# Binding the Basic Helices of Ribosomal Protein bS20

How do we grip a surface crowded with positive charge? Arginine and lysine invite acidic partners, but they are flexible and well solvated, and they leave little nonpolar surface between them. That is the problem posed by this largely helical site on small ribosomal subunit protein bS20 from Wolinella succinogenes.

Our target: MANHKSAEKRIRQTLKRTERNRYYRTRIKNITKAVKEAVASNDATKAEEALKVANKDLHKFVSKGILPKNTAARKVSRLHASVKKLSAQIA

Our starting minibinder, 93 residues long: EVEYLARLVRYITRAARFPTYADRVIIGEARWYERWRRRLRRLLARPDGESSDYLDEKDDIEEELMQVEQSLRELRRVIEDRARAYGLGRYVQ

Modelled complex:
């Protein structure tokens, strides 16, 4: 009985955090997808442009406290490697 | 702890004849947890553990698990109170 307000508050807090996290995870997924699609189409110029956007946006999320610095660096590093591999195959 | 909470919610799911709003929330979170656990299990069974796509997918799944695990831990008291309401108190630790 006495826990109804406490339970409602806990549920509300959990749902708010979950919604915020989902929003940014969708943003990160779309940023990553743009690079991967450019690589899949064998368009090195577009892939390099998408990588620049990804690097900028992911580090912006780090400065906002949304994404850990090490996680962002790992994501960018893997995207960079895929773009570099494409450029090497075309050259 | 998280596996205990998810198991307790499975009991609640089977017992809830008329689920409350709180029941629907905790059931939804536990289903989300189980879904991502299955994805991780499937990924780890694949032979290609070194590719960039494999590592990216693993990171993404683990990030989702961290978030839903935190949600379940935050809801522990709610889960245990709902279990007691259904007469499942012997399973509450």
């Amino acid at each position: 009985m006495a826990n109804h307000k406490s339970a409602e508050k806990r549920i509300r807090q959990t749902l708010k955090r979950t919604e915020r996290n989902r929003y940014y995870r969708t943003r990160i997924k779309n940023i990553t997808k743009a690079v991967k699609e450019a690589v899949a189409s064998n368009d090195a110029t577009k892939a390099e442009e998408a990588l620049k956007v990804a690097n900028k946006d992911l580090h912006k999320f780090v400065s906002k406290g949304i994404l850990p610095k090490n996680t962002a660096a790992r994501k960018v590093s893997r995207l960079h490697a895929s773009v570099k591999k494409l450029s090497a195959q075309i050259a | 702890e998280v596996e205990y909470l998810a198991r307790l919610v499975r009991y609640i799911t089977r017992a809830a004849r008329f689920p409350t709003y709180a029941d629907r929330v905790i059931i939804g979170e536990a289903r989300w947890y189980e879904r991502w656990r299955r994805r991780l299990r499937r990924l780890l069974a694949r032979p290609d553990g070194e590719s960039s796509d494999y590592l990216d997918e693993k990171d993404d799944i683990e990030e989702e698990l961290m978030q839903v695990e935190q949600s379940l831990r935050e809801l522990r008291r709610v889960i245990e109170d709902r279990a007691r309401a259904y007469g499942l108190g012997r399973y509450v630790q």

None of these binders has been made or tested; structures and binding effects alike are predictions.

At the start, the binder's third helix supplies most of the interface. Its acidic residues meet the target's Arg17, Arg25, Lys36, Arg74, Lys75 and Arg78, while its Leu75 and Val78, with Val25 from the second helix, lie along the target between Ala7 and Thr14. Each trial mutates the best binder so far, the incumbent, and is judged against it.

## Ser71Trp

Ser71Trp appears detrimental to predicted binding. On the third helix, serine only grazes the target's Thr14 and Thr18. Tryptophan presses against both and Arg17, but the binder shifts, and its Leu75 leaves target Arg10 and Ile11. The ring probably needs more room than this position offers.

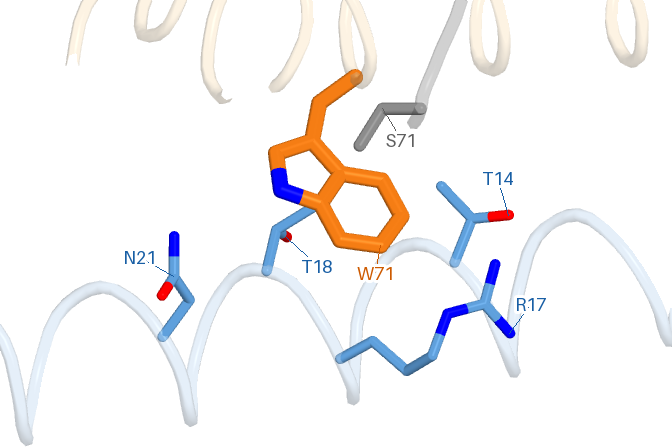
Ser71Trp, with the old side chain gray, the new one orange, and target Thr14, Arg17, Thr18 and Asn21 blue. The close-ups each come from a single predicted structure, whose polar contacts are dashed; the text goes by what most predictions agree on, which may be fewer bonds.

## Gln70Tyr

When Gln70Tyr is modeled, the complex is essentially unaffected. Tyrosine rests against target Arg17, which glutamine only brushes, but the closer contact brings no evident advantage, and we keep glutamine.

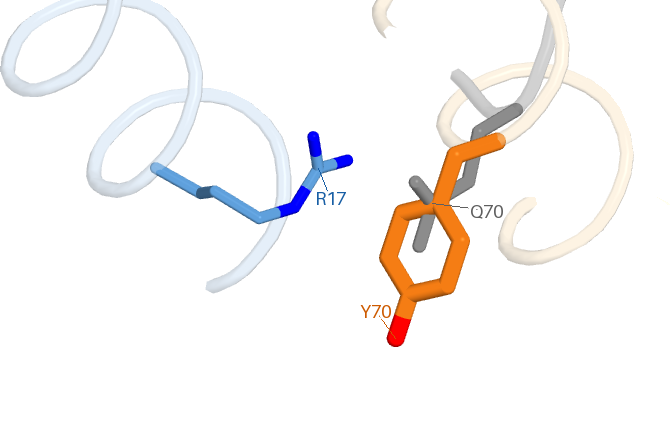
Gln70Tyr beside target Arg17.

## Asp60Tyr

As far as predicted binding goes, Asp60Tyr is neutral. A salt bridge to target Lys75 gives way to a glancing contact with Lys29, while binder Gln67 settles against target Arg25. That bridge seems dispensable here, though the incumbent stands.

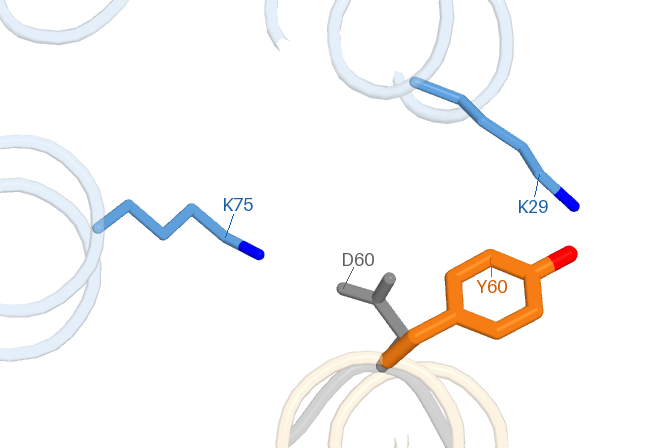
Asp60Tyr with target Lys29 and Lys75.

## Glu29Tyr

Glu29Tyr is predicted to make the binder more potent than the incumbent. Glutamate, on the second helix, has no lasting partner. Tyrosine covers the target's Thr14, Leu15 and Thr18, hydrogen bonding to Thr18 and the Thr14 backbone. Binder Trp32 also reaches target Thr18, although binder Leu55 leaves target Arg78. A broad ring plausibly suits this uncharged patch, and we carry Glu29Tyr forward.

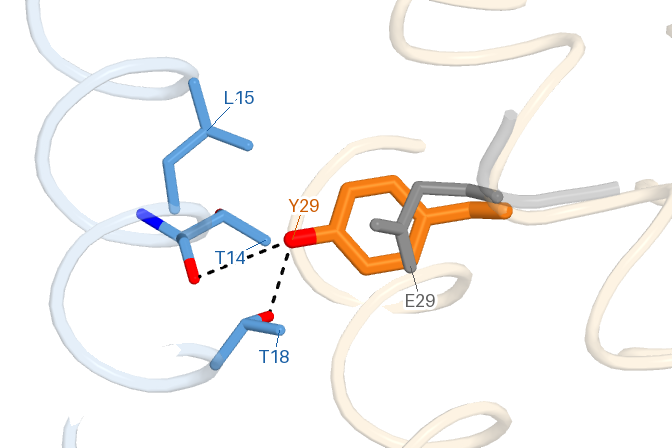
Glu29Tyr with target Thr14, Leu15 and Thr18.

## Asp59Glu + Leu75Tyr

Asp59Glu + Leu75Tyr appears severely detrimental to computed binding. In the incumbent, Asp59 bridges to target Arg74 and Arg78, and Leu75 nestles against target Arg10, Ile11 and Thr14. The variant cannot be placed reliably. Larger side chains may fit poorly, but we cannot single out either mutation.

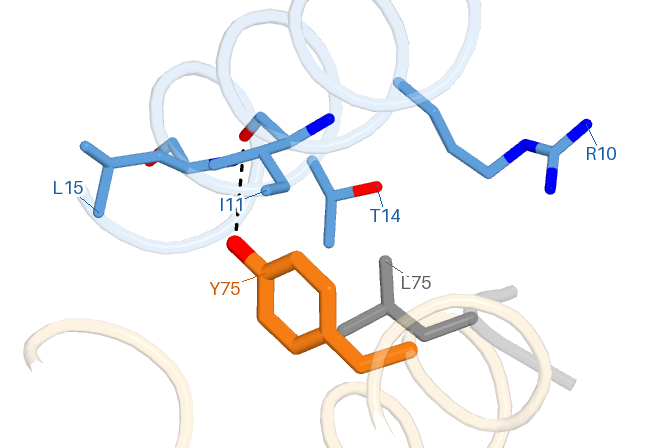
Leu75Tyr with target Arg10, Ile11, Thr14 and Leu15.

## Gln70Tyr + Asp81Trp

When Gln70Tyr + Asp81Trp is modeled, the complex is about as stable as before. Tyrosine again meets target Arg17, and tryptophan replaces an unengaged aspartate to reach target Ala2, His4 and Ala7. Binder Val25 loses target Leu15. Covering the target's amino terminus seems to buy little, and neither mutation stays.

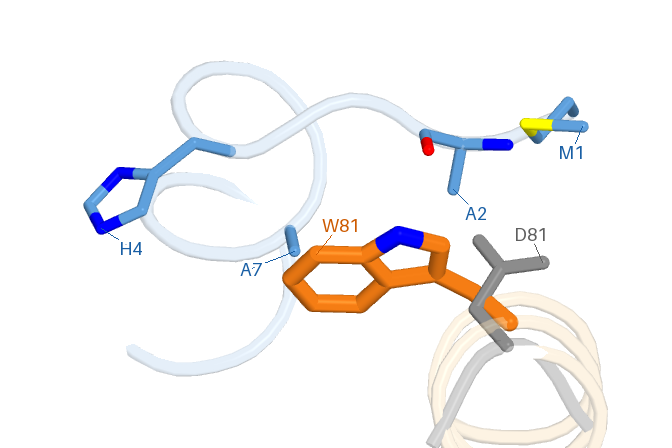
Asp81Trp with target Met1, Ala2, His4 and Ala7.

## Glu64Lys + Glu74Asp

For binding the target, Glu64Lys + Glu74Asp is predicted to be neutral. Lysine gives up a salt bridge to target Arg25 and puts positive charge near it and Lys29. The shorter acid at 74 keeps its bridge to target Arg17 but loses the hydrogen bond to Thr14. Other contacts come and go, without clearly explaining this tolerance. The incumbent stays.

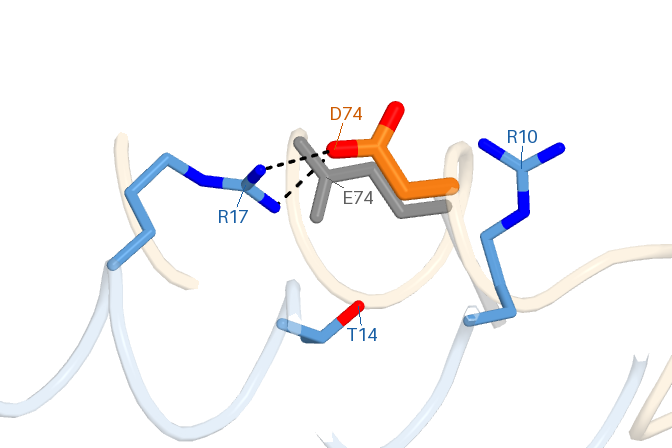
Glu74Asp with target Arg10, Thr14 and Arg17.

## Ser71Leu + Glu74Tyr

Ser71Leu + Glu74Tyr is expected to leave the binder far less potent than the incumbent. Leucine lies against target Thr14, Leu15 and Thr18, while tyrosine trades glutamate's polar links to target Thr14 and Arg17 for contact with Arg10 and Ile11. The binder moves, pulling its Val25 off the target's Ile11 and Leu15. Crowding at 71 and lost charge at 74 could both contribute.

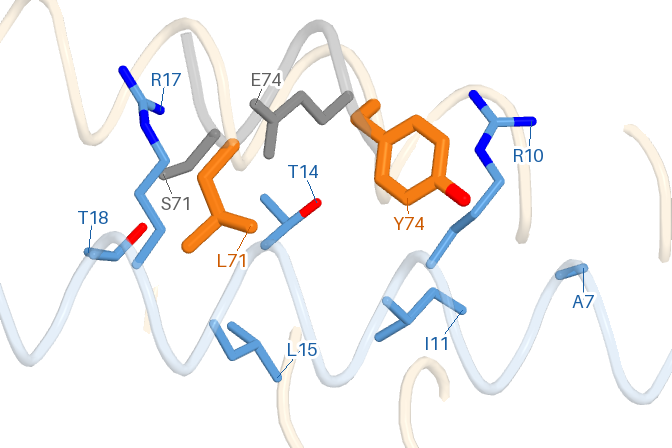
Ser71Leu + Glu74Tyr with target residues including Arg10, Ile11, Thr14, Leu15, Arg17 and Thr18.

## Tyr29Phe + Arg77Pro

Tyr29Phe + Arg77Pro appears inconsequential for predicted binding. Phenylalanine still covers target Thr14, Leu15 and Thr18, without tyrosine's hydrogen bonds. Arginine at 77 only skims target Asn3, whereas proline sits against Arg10. The ring at 29 may matter more than its hydroxyl, although proline could be masking a loss. We keep the incumbent.

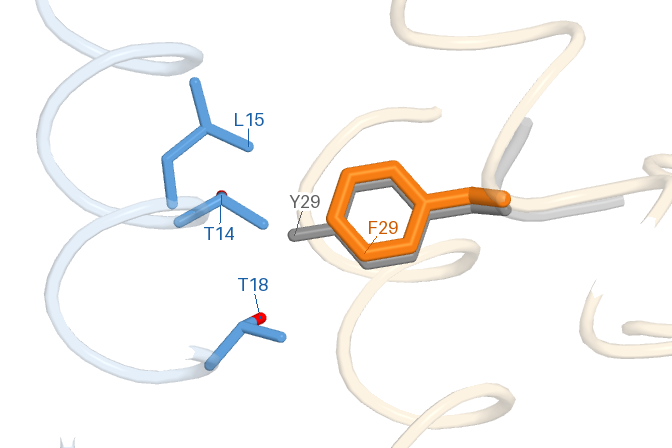
Tyr29Phe with target Thr14, Leu15 and Thr18.

## Asp59Thr

When Asp59Thr is modeled, the complex is destabilized. Aspartate pairs with target Arg74 and Arg78; threonine scarcely reaches the former. Neighboring binder Asp60 also loses its bridge to target Lys75. Because this mutation comes alone, it is our cleanest reason to think these arginines favor a carboxylate at 59.

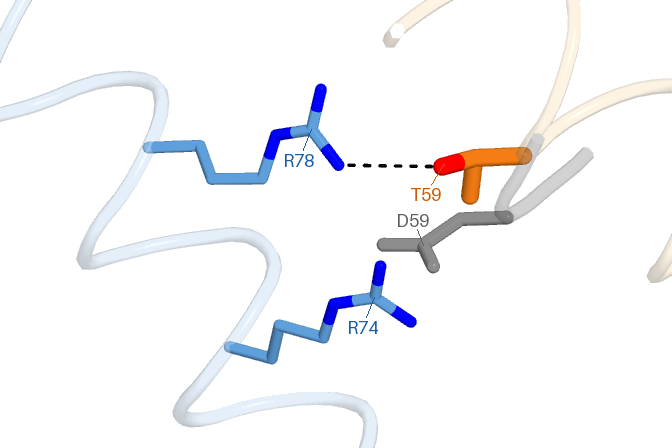
Asp59Thr with target Arg74 and Arg78.

## Arg77His

As far as computed binding goes, Arg77His is neutral. Arginine's faint contact with target Asn3 disappears, and histidine finds no steady partner. The arginine apparently contributes little, but this replacement is not adopted.

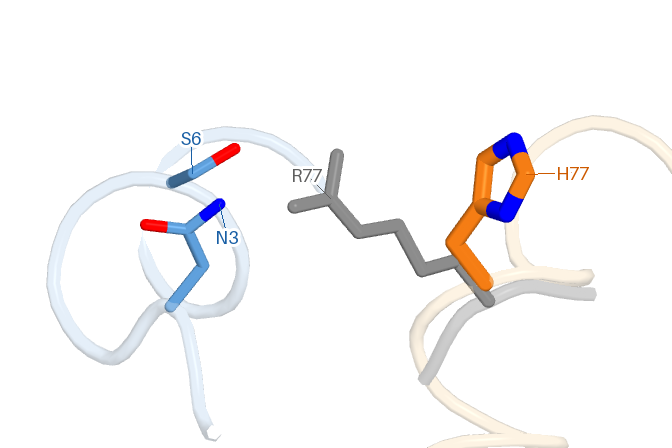
Arg77His with target Asn3 and Ser6.

## Asp56Glu + Val78Trp

Asp56Glu + Val78Trp may, by prediction, render the binder less potent than the incumbent. Glutamate keeps the bridge to target Lys36 but loses Arg78. Tryptophan contacts target Ala7 and Ile11, where valine meets Ala7 and Arg10. Charge is conserved, so the cost may lie in reach at 56, bulk at 78, or both.

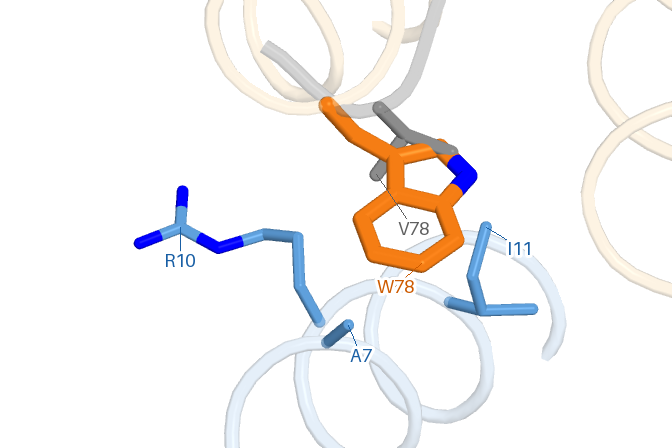
Val78Trp with target Ala7, Arg10 and Ile11.

## Tyr29Leu + Asp59Ala

Tyr29Leu + Asp59Ala appears strongly detrimental to modeled binding. Leucine, though hydrophobic, fails to hold the target's Thr14, Leu15 and Thr18, and alanine cannot form the bridges to target Arg74 and Arg78. Weakening separate parts of the interface together probably accounts for the size of the loss.

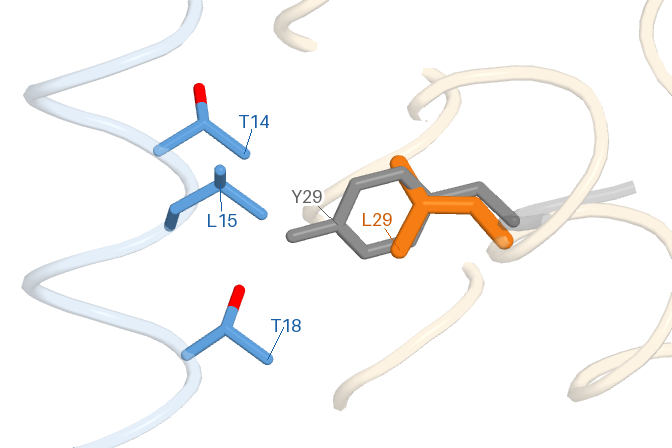
Tyr29Leu with target Thr14, Leu15 and Thr18.

## Tyr29Thr + Asp59Tyr

When Tyr29Thr + Asp59Tyr is modeled, the complex is greatly destabilized. Threonine lets go of the patch around target Leu15. Tyrosine at 59 still leans on target Arg74, but the salt bridges vanish. Packing there seems unable to offset the combined loss of the original ring and charge.

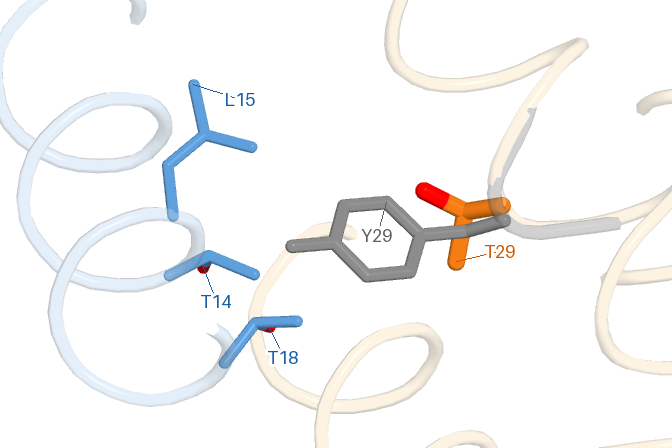
Tyr29Thr with target Thr14, Leu15 and Thr18.

## Leu75Phe + Asp81Ala

In terms of predicted binding, Leu75Phe + Asp81Ala is neutral. Phenylalanine inherits leucine's target partners, Arg10, Ile11 and Thr14, and position 81 remains unengaged. Binder Tyr29 loses its hydrogen bond to the target's backbone. A nonpolar ring seems acceptable at 75, but we keep the incumbent.

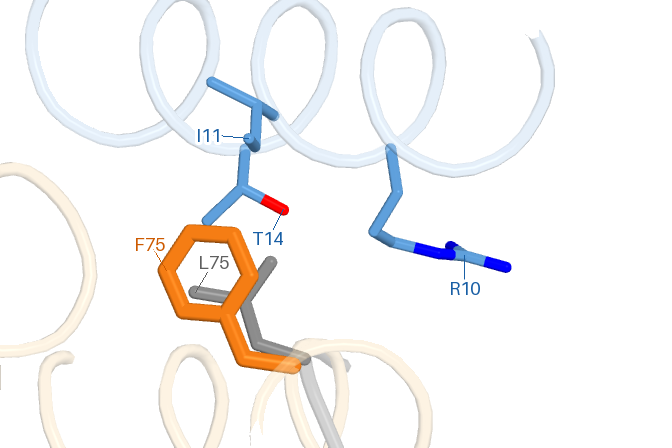
Leu75Phe with target Arg10, Ile11 and Thr14.

## Glu64Trp + Asp81Tyr

Glu64Trp + Asp81Tyr is expected to leave the binder about as potent as the incumbent. Tryptophan forfeits the bridge to target Arg25 but lies against it and Arg22, while tyrosine gains contacts at the target's amino terminus. Binder Asp60 switches from target Lys75 to Arg25 and Lys29, perhaps compensating for the missing acid. Neither mutation is retained.

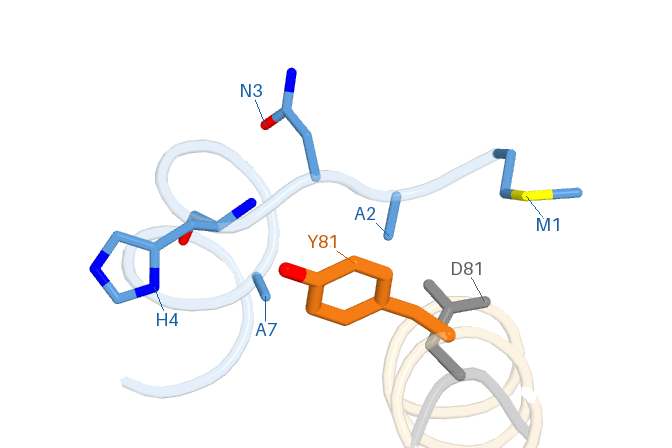
Asp81Tyr with target Met1, Ala2, Asn3, His4 and Ala7.

## Gln67Asp

Gln67Asp appears inconsequential for computed binding. Aspartate preserves contact with target Asn21 and Arg25, adding a hydrogen bond to Asn21 and bridges to Arg17 and Arg25. However, binder Glu63 loses its bridge to target Arg25, so the acids may be competing for a partner. Glutamine stays.

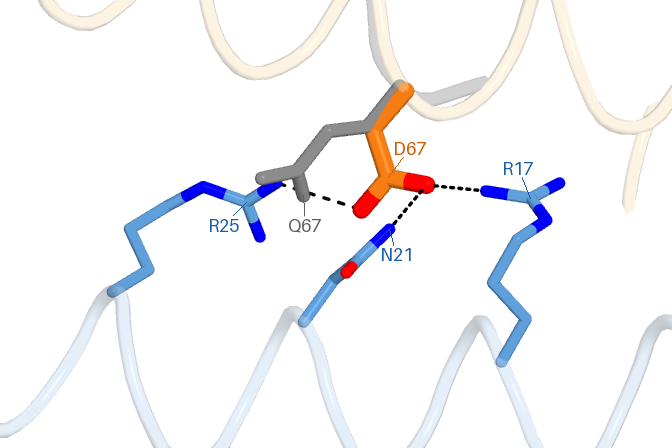
Gln67Asp with target Arg17, Asn21 and Arg25.

## Trp36Val + Arg77Pro

When Trp36Val + Arg77Pro is modeled, the complex is stabilized. Neither residue at 36, on the second helix, steadily touches the target. Proline replaces a faint contact with target Asn3 by packing against Arg10, which also hydrogen bonds to the backbone of binder Glu74. Binder Asp53 gains a bridge to target Lys36, while binder Glu63 loses its bridges.

Proline usually disturbs a helix, and here it may free a backbone carbonyl for the arginine. Yet those same Arg10 contacts accompany no net gain alongside Tyr29Phe, so we cannot credit proline alone. We carry both mutations forward.

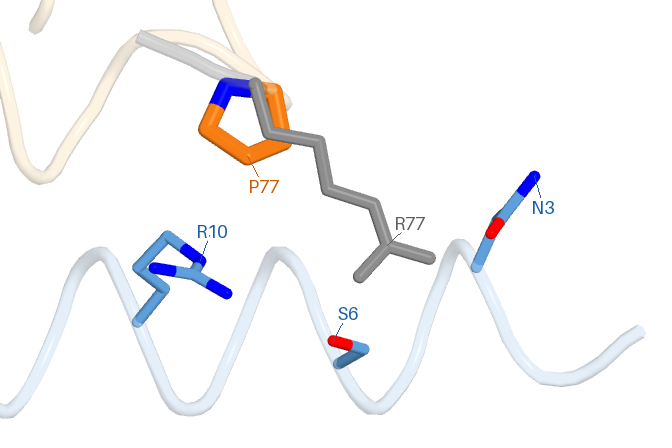
Arg77Pro with target Asn3, Ser6 and Arg10.

## Glu64Leu + Glu74Arg

As far as predicted binding goes, Glu64Leu + Glu74Arg is severely detrimental. The incumbent's glutamates pair with target Arg25 and Arg17, respectively; the variant has no dependable placement. Since position 64 gives up its charge in other variants without evident harm, suspicion falls on charge reversal at 74, though no trial isolates it.

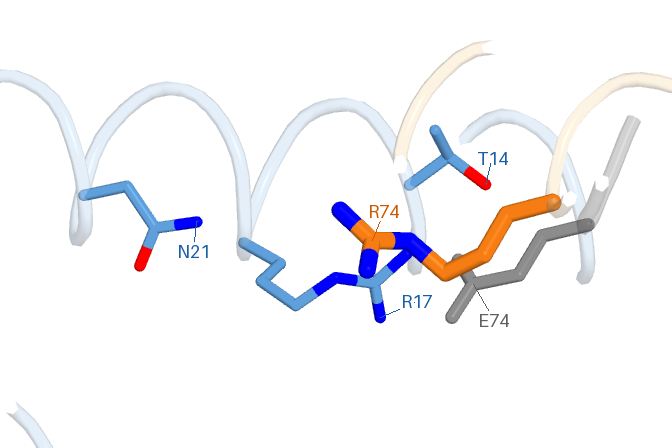
Glu74Arg, with the variant laid onto the incumbent's pose, beside target Thr14, Arg17 and Asn21.

## What this target wants from a binder

The best design overall carries Glu29Tyr + Trp36Val + Arg77Pro. It is predicted to bind far better than the start, with a confidently modeled interface.

Its sequence: EVEYLARLVRYITRAARFPTYADRVIIGYARWYERVRRRLRRLLARPDGESSDYLDEKDDIEEELMQVEQSLRELRPVIEDRARAYGLGRYVQ

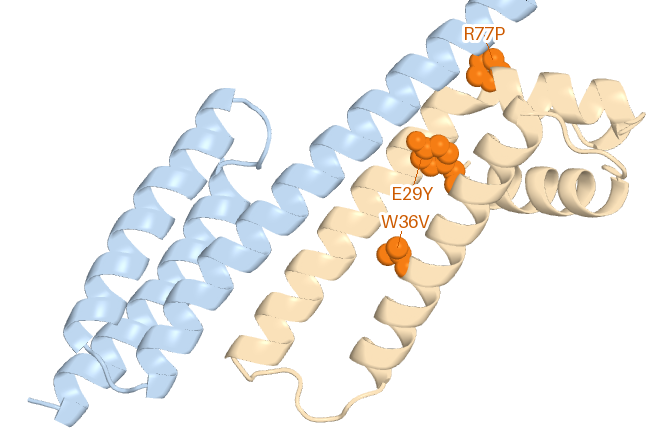
The final complex, with the target pale blue, the binder pale orange, and the side chains of Glu29Tyr, Trp36Val and Arg77Pro as orange spheres.

The predictions favor an aromatic ring at binder position 29, covering the target's Thr14, Leu15 and Thr18. Tyrosine has the best support and phenylalanine may serve, whereas leucine and threonine lose the patch. Nearby, nonpolar side chains at binder positions 25, 75 and 78 cover target Ala7, Ile11 and Thr14. Proline at 77, against target Arg10, is favored together with valine at 36.

They also favor well-placed acids: aspartate at 59 facing target Arg74 and Arg78, probably aspartate at 56 facing target Lys36 and Arg78, and either acid at 74 facing target Arg17. Binder positions 60, 64, 67, 70 and 81 are more forgiving, and extra contacts there bring no predicted gain.

Finally, the predictions argue against bulk at 71 and removing the acid at 59. With less certainty, because the mutations come in pairs, they discourage tyrosine or arginine at 74, tyrosine at 75 and tryptophan at 78.